The target is a chemoreceptor zinc-binding domain-containing protein from Rhodovulum sp. P5, and the chain used here may represent just one of its domains.

Target sequence: MIELIDVAVAGHMERHLLLQKAIERGRRGPEPENVADPKICRLGKWLYGSEIDEATRRSEAFTVVNRLHNNFHDCAGRIMDLARDFKPEQATALLHGEYKTHSDKLVRALLLWKQELLMAERKKRVA

The site is a helical surface formed by two stretches of the chain. One runs from D6 to L17, with nonpolar residues such as V9, A10 and M13 lying among acidic ones. The other runs from K100 to R122, where V107, L111, L112, L118 and M119 alternate with charged and polar side chains. The binder is a 64-residue minibinder that lays two helices across this surface.

Starting design: MSRRERRRRFEREVDAIRDLTVDVYYALAERTADESPRLRRRLIRAANSLGDALYEFVVERRRR

Backbone model:
Amino acid sequence: MIELIDVAVAGHMERHLLLQKAIERGRRGPEPENVADPKICRLGKWLYGSEIDEATRRSEAFTVVNRLHNNFHDCAGRIMDLARDFKPEQATALLHGEYKTHSDKLVRALLLWKQELLMAERKKRVA
Amino acid sequence: MSRRERRRRFEREVDAIRDLTVDVYYALAERTADESPRLRRRLIRAANSLGDALYEFVVERRRR
């Protein structure tokens, strides 16, 4: 689970670069639904998959991360829609505004969750 | 120092580590924009390892 969090952080940080390029190219970016769908990426497949136990699924960390992840992908999809509609100024404003806010919150929530898991692992090893 | 003061300092240090790690992630994403994805992933993993080590240091220092 900790390794998945690290991979998720890296992948979502790289998304910023992909969106910037899509704004510059206008009409040749990925499909908005694919970018907007939170279930396709590796973190999304895990969040919506069956590998998560009940305690984790009910946790506040899971609930917060799942919601922020959905908001992140929804905002990315809206940026792609604007870029494809030849509205690069609106897309750029969204990238630097609302998208950046969702990205920061998601990354911080993932790091907080990782720290909780690291602490839990230490307690099991000592116990 | 009181127990409450030590708890607040611990929380501030953990928060500072998270802020630093996020800043490093954004700097790496920007500075590696034209590099291979393999190099970028390696650098991000190194940043993760540093953040983890700093967190463990703060935790170990505060366990007593």

All structures and binding effects described here are computational predictions, and none rests on an experiment. Each candidate is compared with the parent sequence, meaning the best design up to that point. Mutated positions always belong to the binder.

The first candidate changes N to S at position 48, and predicted affinity rises sharply. The asparagine, in the second helix, rests against target D6, whereas serine only grazes D6 and K114. Nearby, binder R45 now meets D6 and binder D52 settles against K114. The smaller side chain may leave room for these neighbours to approach. S48 enters the parent sequence.

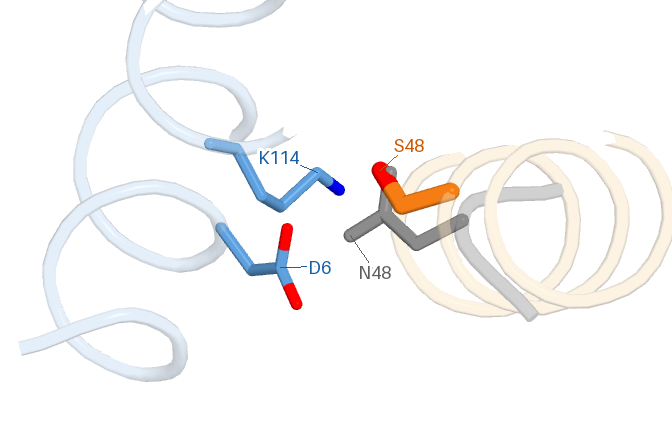
N to S at position 48 beside target D6 and K114, with the old side chain in gray, the new one in orange and target residues in blue. These views use one predicted model apiece and draw its polar contacts as dashes; only those that persist from model to model count as bonds in the text.

Changing D to N at position 19, Y to T at position 26 and R to M at position 40 is expected to reduce affinity greatly. In the parent, D19 forms a salt bridge with target R108, and R40 forms another with E14 while lying against L17. Y26 contacts target M13 and K100 and hydrogen-bonds to S103 and the D104 backbone. The variant cannot be placed reliably on the target. Losing the charge pairs and the aromatic ring could each contribute, and the parent is kept.

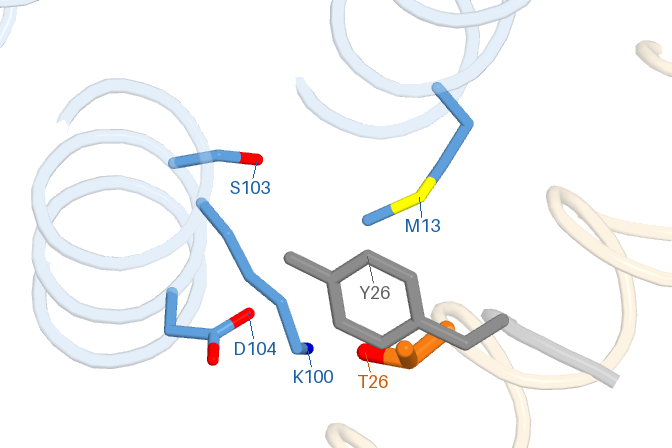
Y to T at position 26, shown with target M13, K100, S103 and D104.

With F to I at position 10 and A to D at position 29, predicted affinity falls steeply. Both original residues lie in the first helix and make only glancing contact, F10 with target M119 and A29 with M13 and L17. No dependable binding arrangement emerges for the variant. A carboxylate beside nonpolar side chains could be costly, although the change at position 10 may also matter. Neither mutation is retained.

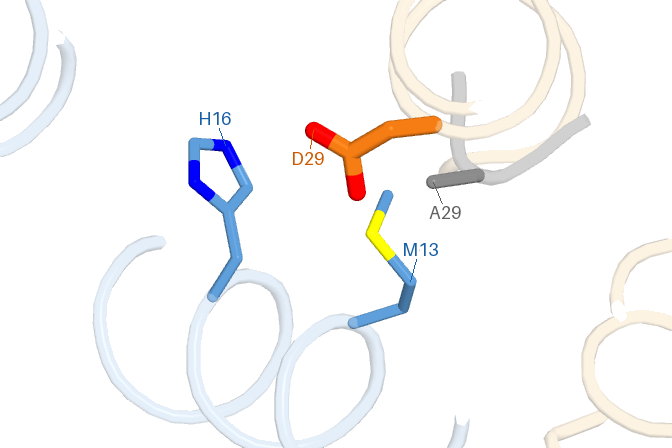
A to D at position 29, shown with target M13 and H16.

A single mutation, E to R at position 60, is expected to reduce affinity. Near the end of the second helix, the glutamate pairs with target R122. Arginine replaces that attraction with adjacent positive charges, the likely source of the penalty, and binder R45 also loses touch with D6. E60 stays.

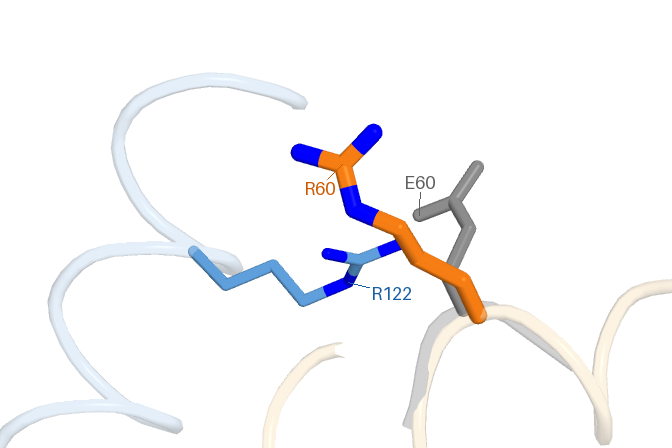
E to R at position 60, shown with target R122.

Combining D to E at position 15 with Y to F at position 55 is expected to enhance affinity substantially. Position 15 has no persistent target contact in either form. Y55 lies against target Q115 and L118 and hydrogen-bonds to the Q115 backbone. Phenylalanine gives up that bond but extends its contact to M119, while the backbone of binder V14 gains a hydrogen bond to Q115. A wholly nonpolar ring plausibly suits this leucine and methionine patch, though its effect is not isolated. Both mutations are carried forward.

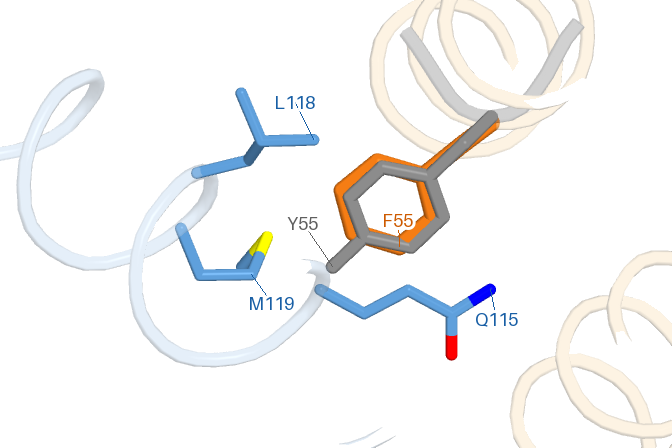
Y to F at position 55, shown with target Q115, L118 and M119.

When R changes to Q at position 18, predicted affinity falls markedly. This first-helix arginine lies along target L111, L112 and Q115 and hydrogen-bonds to Q115. Glutamine keeps the bond but loses the close side-chain contact, suggesting that arginine's long aliphatic stem matters. The bond from binder V14 to Q115 and a salt bridge from binder E56 to R122 also disappear, and a new bridge from binder R41 to E14 does not compensate. The parent keeps R18.

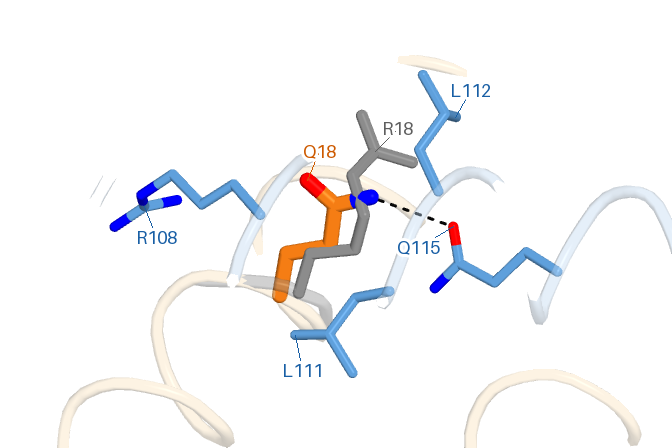
R to Q at position 18, shown with target R108, L111, L112 and Q115.

Replacing A with R at position 27 leaves predicted affinity essentially unchanged. Neither side chain makes lasting contact with the target, so the added length and charge apparently have nothing to act on. The mutation is not adopted.

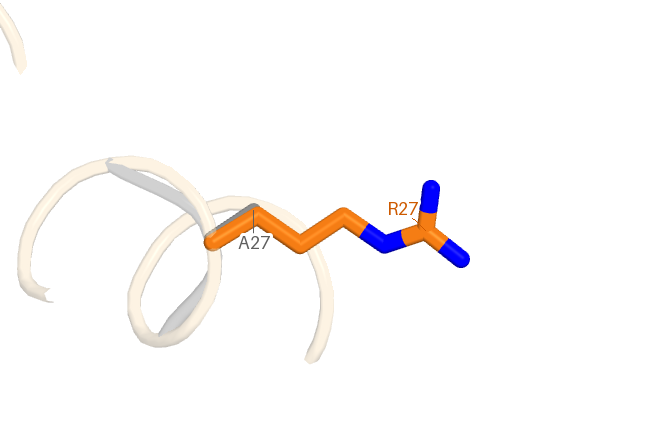
A to R at position 27, with no target residue near enough to be drawn.

The pairing of Y to I at position 25 and A to W at position 33 is expected to reduce affinity considerably. Y25 spans both stretches of the site, touching target V9, M13, V107 and L111, while isoleucine reaches only V9 and M13. In the binder's loop, tryptophan turns a faint contact with target L17 into a broad one with H16, L17 and Q20, and binder A29 closes on M13. The lost ring or the bulky loop residue could be responsible, and the parent stands.

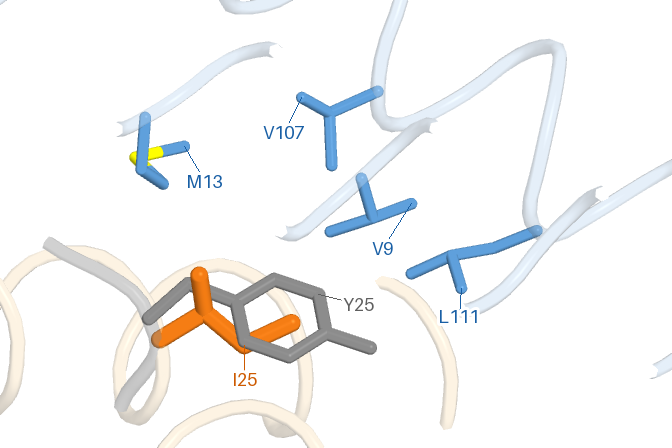
Y to I at position 25, shown with target V9, M13, V107 and L111.

Another candidate carries V to S at position 14, Y to I at position 25 and A to L at position 29, and predicted affinity rises. Position 14 keeps its backbone hydrogen bond to target Q115, and I25 now touches only M13. L29 fills in against target M13, E14 and L17, where alanine offered little. Binder F10 gains contact with M119 and binder R41 bridges to E14, while the links from binder Y26 to S103 and from binder V59 to M119 are lost. Leucine's nonpolar coverage is a plausible, unisolated source of the gain, and I25 is evidently acceptable in this setting. All three mutations join the parent sequence.

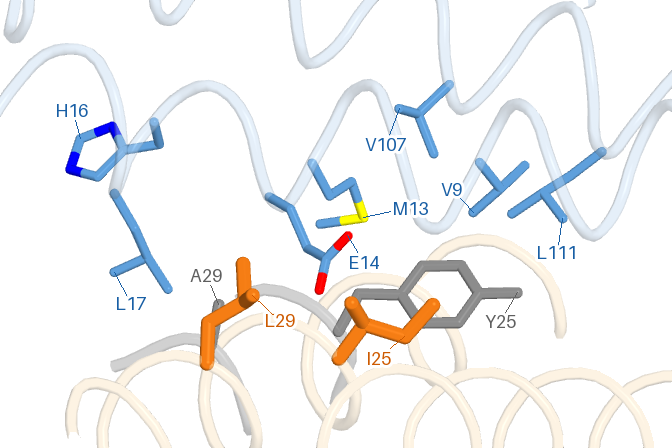
Y to I at position 25 and A to L at position 29, shown with target V9, M13, E14, H16, L17, V107 and L111.

Predicted affinity falls sharply for R to D at position 18 together with F to L at position 55. The parent residues flank target Q115, with R18 also covering L111 and L112, and F55 covering L118 and M119. The modelled complex becomes too uncertain to assign new contacts. A short acid is probably a poor substitute for arginine's stem, consistent with the glutamine result, but the loss of the ring may contribute. Both mutations are discarded.

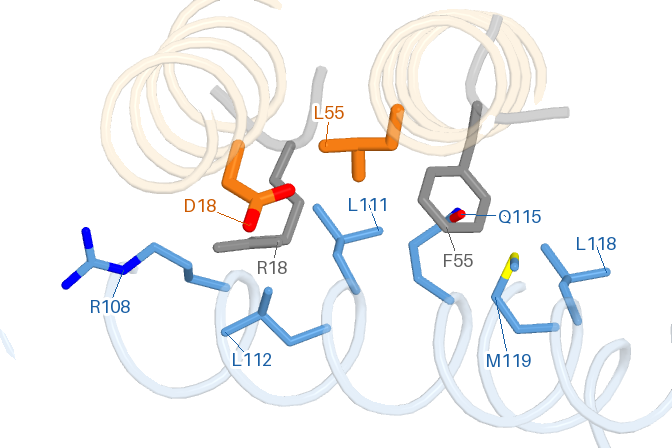
R to D at position 18 and F to L at position 55, shown with target R108, L111, L112, Q115, L118 and M119.

Mutating P to A at position 37 and R to Q at position 40 is expected to reduce affinity. Position 37, early in the second helix, only brushes target E14 in either form. Q40 loses the arginine's salt bridge with E14 and most of its contact with L17, and binder L29 also parts from E14. The missing charge pair is the most apparent explanation, and the parent is unchanged.

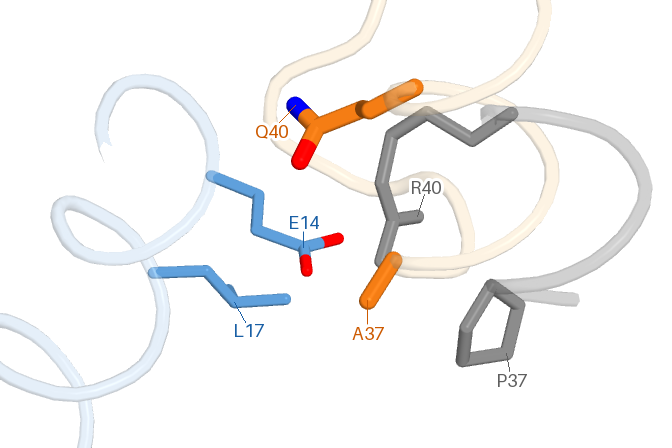
R to Q at position 40 and P to A at position 37, shown with target E14 and L17.

For F to W at position 10, A to L at position 33 and I to V at position 44, predicted affinity falls. W10 touches target M119 as phenylalanine does, and L33 makes fuller contact with target L17, L18 and K21. The shorter V44, however, scarcely reaches A10, and binder R41 loses its contact and salt bridge with E14. These losses may outweigh anything gained at the loop. None of the mutations is kept.

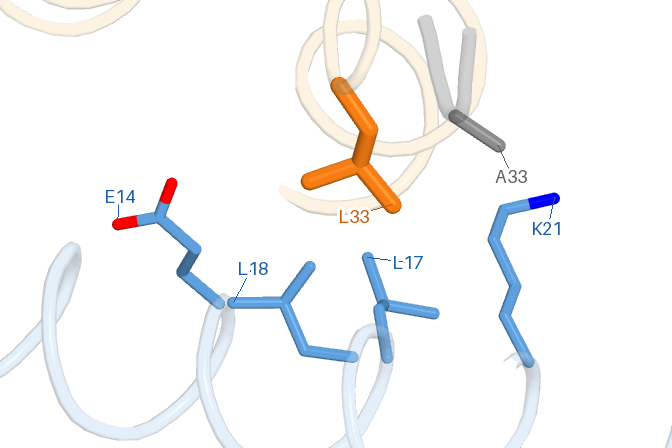
A to L at position 33, shown with target E14, L17, L18 and K21.

Exchanging I for F at position 25 has little effect on predicted affinity. The ring adds target V9 and V107 to the existing M13 contact, but binder L29 and R41 both disengage from E14. The gains and losses may cancel, so I25 remains.

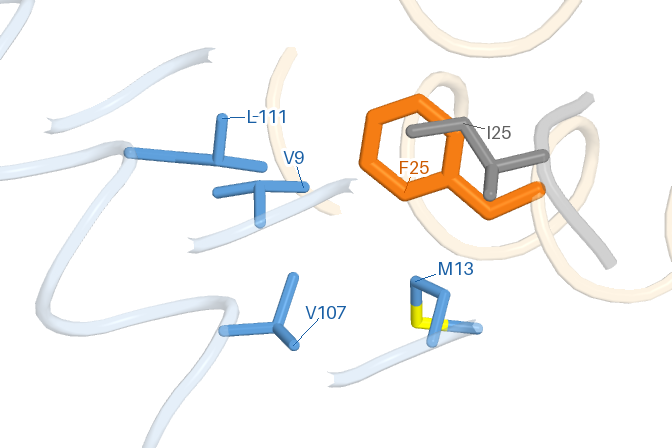
I to F at position 25, shown with target V9, M13, V107 and L111.

The candidate with Y to W at position 26 and R to Y at position 62 is expected to enhance affinity. In the parent, Y26 touches target M13 and hydrogen-bonds to D104. Tryptophan preserves both interactions and spreads across H16, K100 and D104. Position 62 goes from a marginal contact with target M119 to no sustained contact. The indole's broad face and hydrogen-bond donor offer the likelier explanation, although the mutations are not separated. Both pass into the parent sequence.

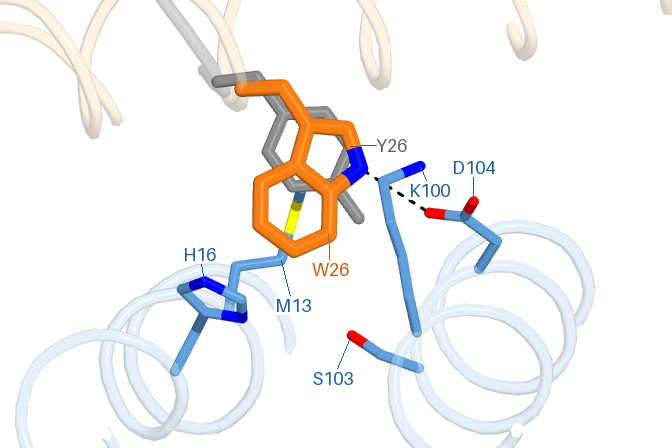
Y to W at position 26, shown with target M13, H16, K100, S103 and D104.

Introducing P to F at position 37, R to Q at position 40 and S to R at position 48 brings a large fall in predicted affinity. The variant has no well-supported placement on the target. It removes the charge that pairs R40 with target E14 and adds bulk where P37 skims E14 and S48 skims D6 and K114. Crowding may compound the lost salt bridge, and the parent is retained.

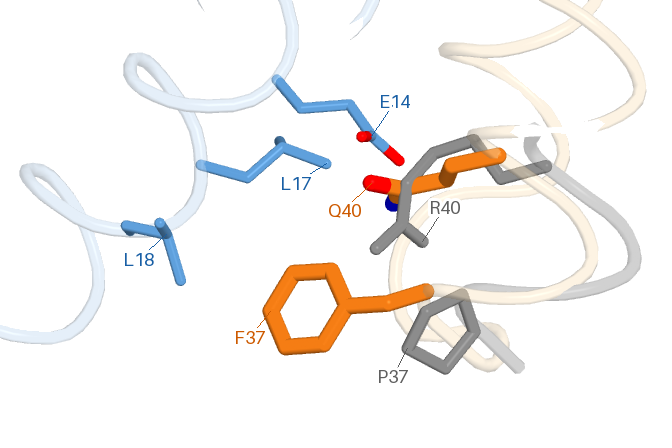
R to Q at position 40 and P to F at position 37, with the variant laid onto the parent's pose beside target E14, L17 and L18.

Predicted affinity falls when V changes to T at position 22 and D to N at position 52. Threonine still lies against target R108, though it is more polar than valine. D52 contacts target K114 and L118 and forms a salt bridge with K114, while sitting near the like-charged D6. Asparagine relieves that repulsion but retains only a hydrogen bond to K114. Binder I44 and R45 also lose contact with E14 and D6, respectively. The salt bridge may be worth more than the repulsion costs, and neither mutation is adopted.

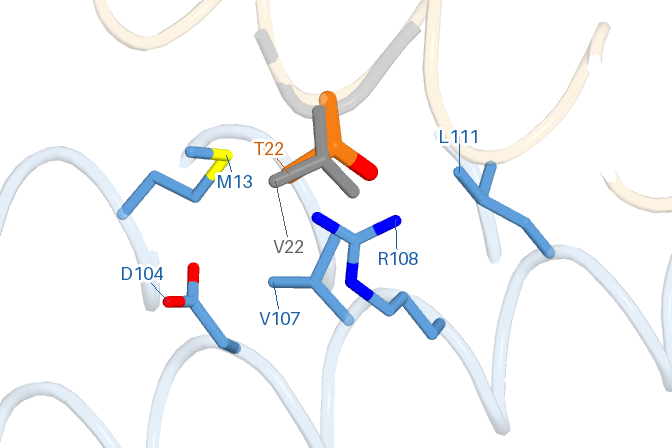
V to T at position 22, shown with target M13, D104, V107, R108 and L111.

Together, D to L at position 19 and L to F at position 29 are expected to reduce affinity strongly. L19 touches target R108 but cannot pair with its charge. F29 keeps target M13 and L17 while trading E14 for H16. Binder R41 and I44 lose contact with E14, as does R45 with D6, although binder E56 bridges to R122. The missing D19 salt bridge, or a ring that displaces the second helix, could explain the result. The parent carries on unaltered.

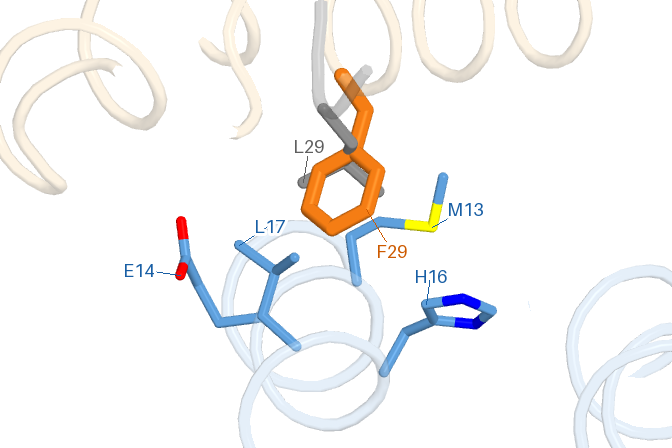
L to F at position 29, shown with target M13, E14, H16 and L17.

With D to W at position 23 and E to D at position 60, predicted affinity holds about steady. Position 23 gives up only a slight contact with target R108. D60 preserves the salt bridge with R122, which binder E56 now also engages. Negative charge therefore seems more important than side-chain length at position 60. These mutations are not carried forward.

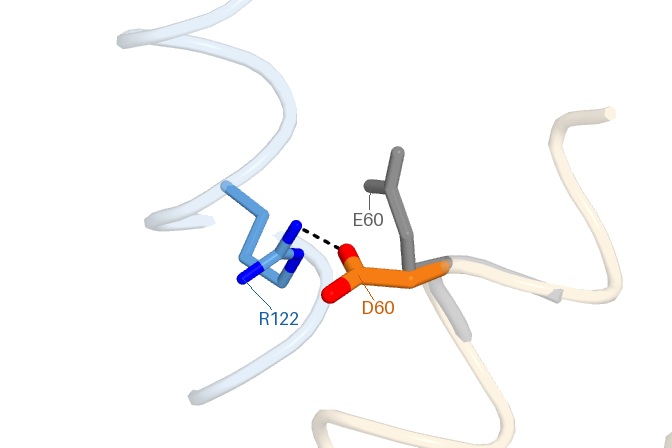
E to D at position 60, shown with target R122.

Changing S to H at position 14 and F to N at position 55 is expected to reduce affinity by a wide margin. H14 keeps the backbone hydrogen bond to target Q115 and adds contact with Q115 and M119. N55 touches and hydrogen-bonds to Q115 but no longer covers L118 and M119. Binder D52 also leaves L118 and I44 leaves E14, while E56 gains a bridge to R122. The new polar interactions probably cannot replace the ring's nonpolar coverage, although histidine may contribute to the loss. The parent is kept.

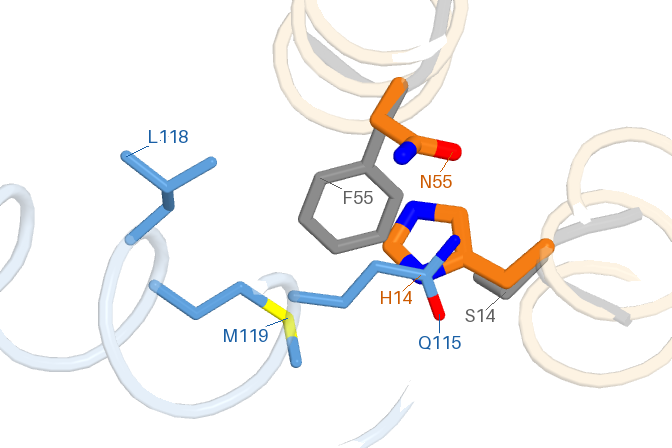
F to N at position 55 and S to H at position 14, shown with target Q115, L118 and M119.

The best design overall is the parent sequence established by the mutations at positions 26 and 62. It differs from the start by carrying S14, E15, I25, W26, L29, S48, F55 and Y62. Its predicted affinity is far higher, and its interface is modelled with confidence.

Final design: MSRRERRRRFERESEAIRDLTVDVIWALLERTADESPRLRRRLIRAASSLGDALFEFVVERYRR

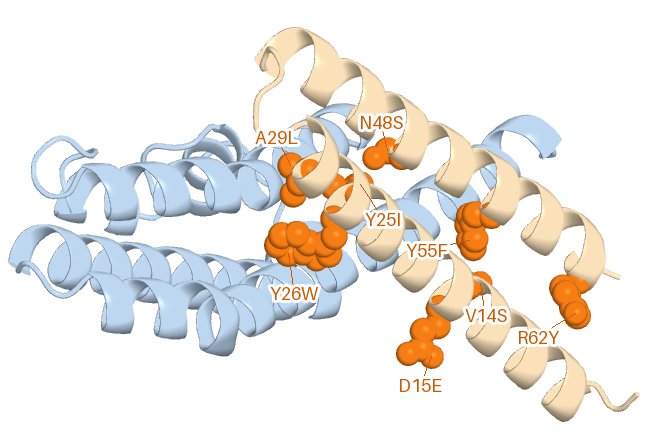
The whole final complex, with the target in pale blue, the binder in pale orange and side chains that differ from the start as orange spheres.

Against this target, the predictions favor a binder that covers the nonpolar patches and matches the charges around them. The preferred arrangement has arginine at position 18 along target L111, L112 and Q115, and phenylalanine at 55 over Q115, L118 and M119. Around target M13, it has tryptophan at 26 and leucine at 29, with either isoleucine or phenylalanine at 25. Acids at binder positions 19, 52 and 60 face target R108, K114 and R122, while arginines at 40 and 41 face E14. Position 48 does well with a small serine.

The clearest things to avoid are shortening R18 and placing a positive charge at position 60. Evidence from combined mutations also argues against a small polar residue at 26 or 55, an acid at 29, bulk at 33 or 48, and removal of the paired charges. Extra contact alone does not assure higher predicted affinity, particularly when it comes at the expense of the interactions around target E14.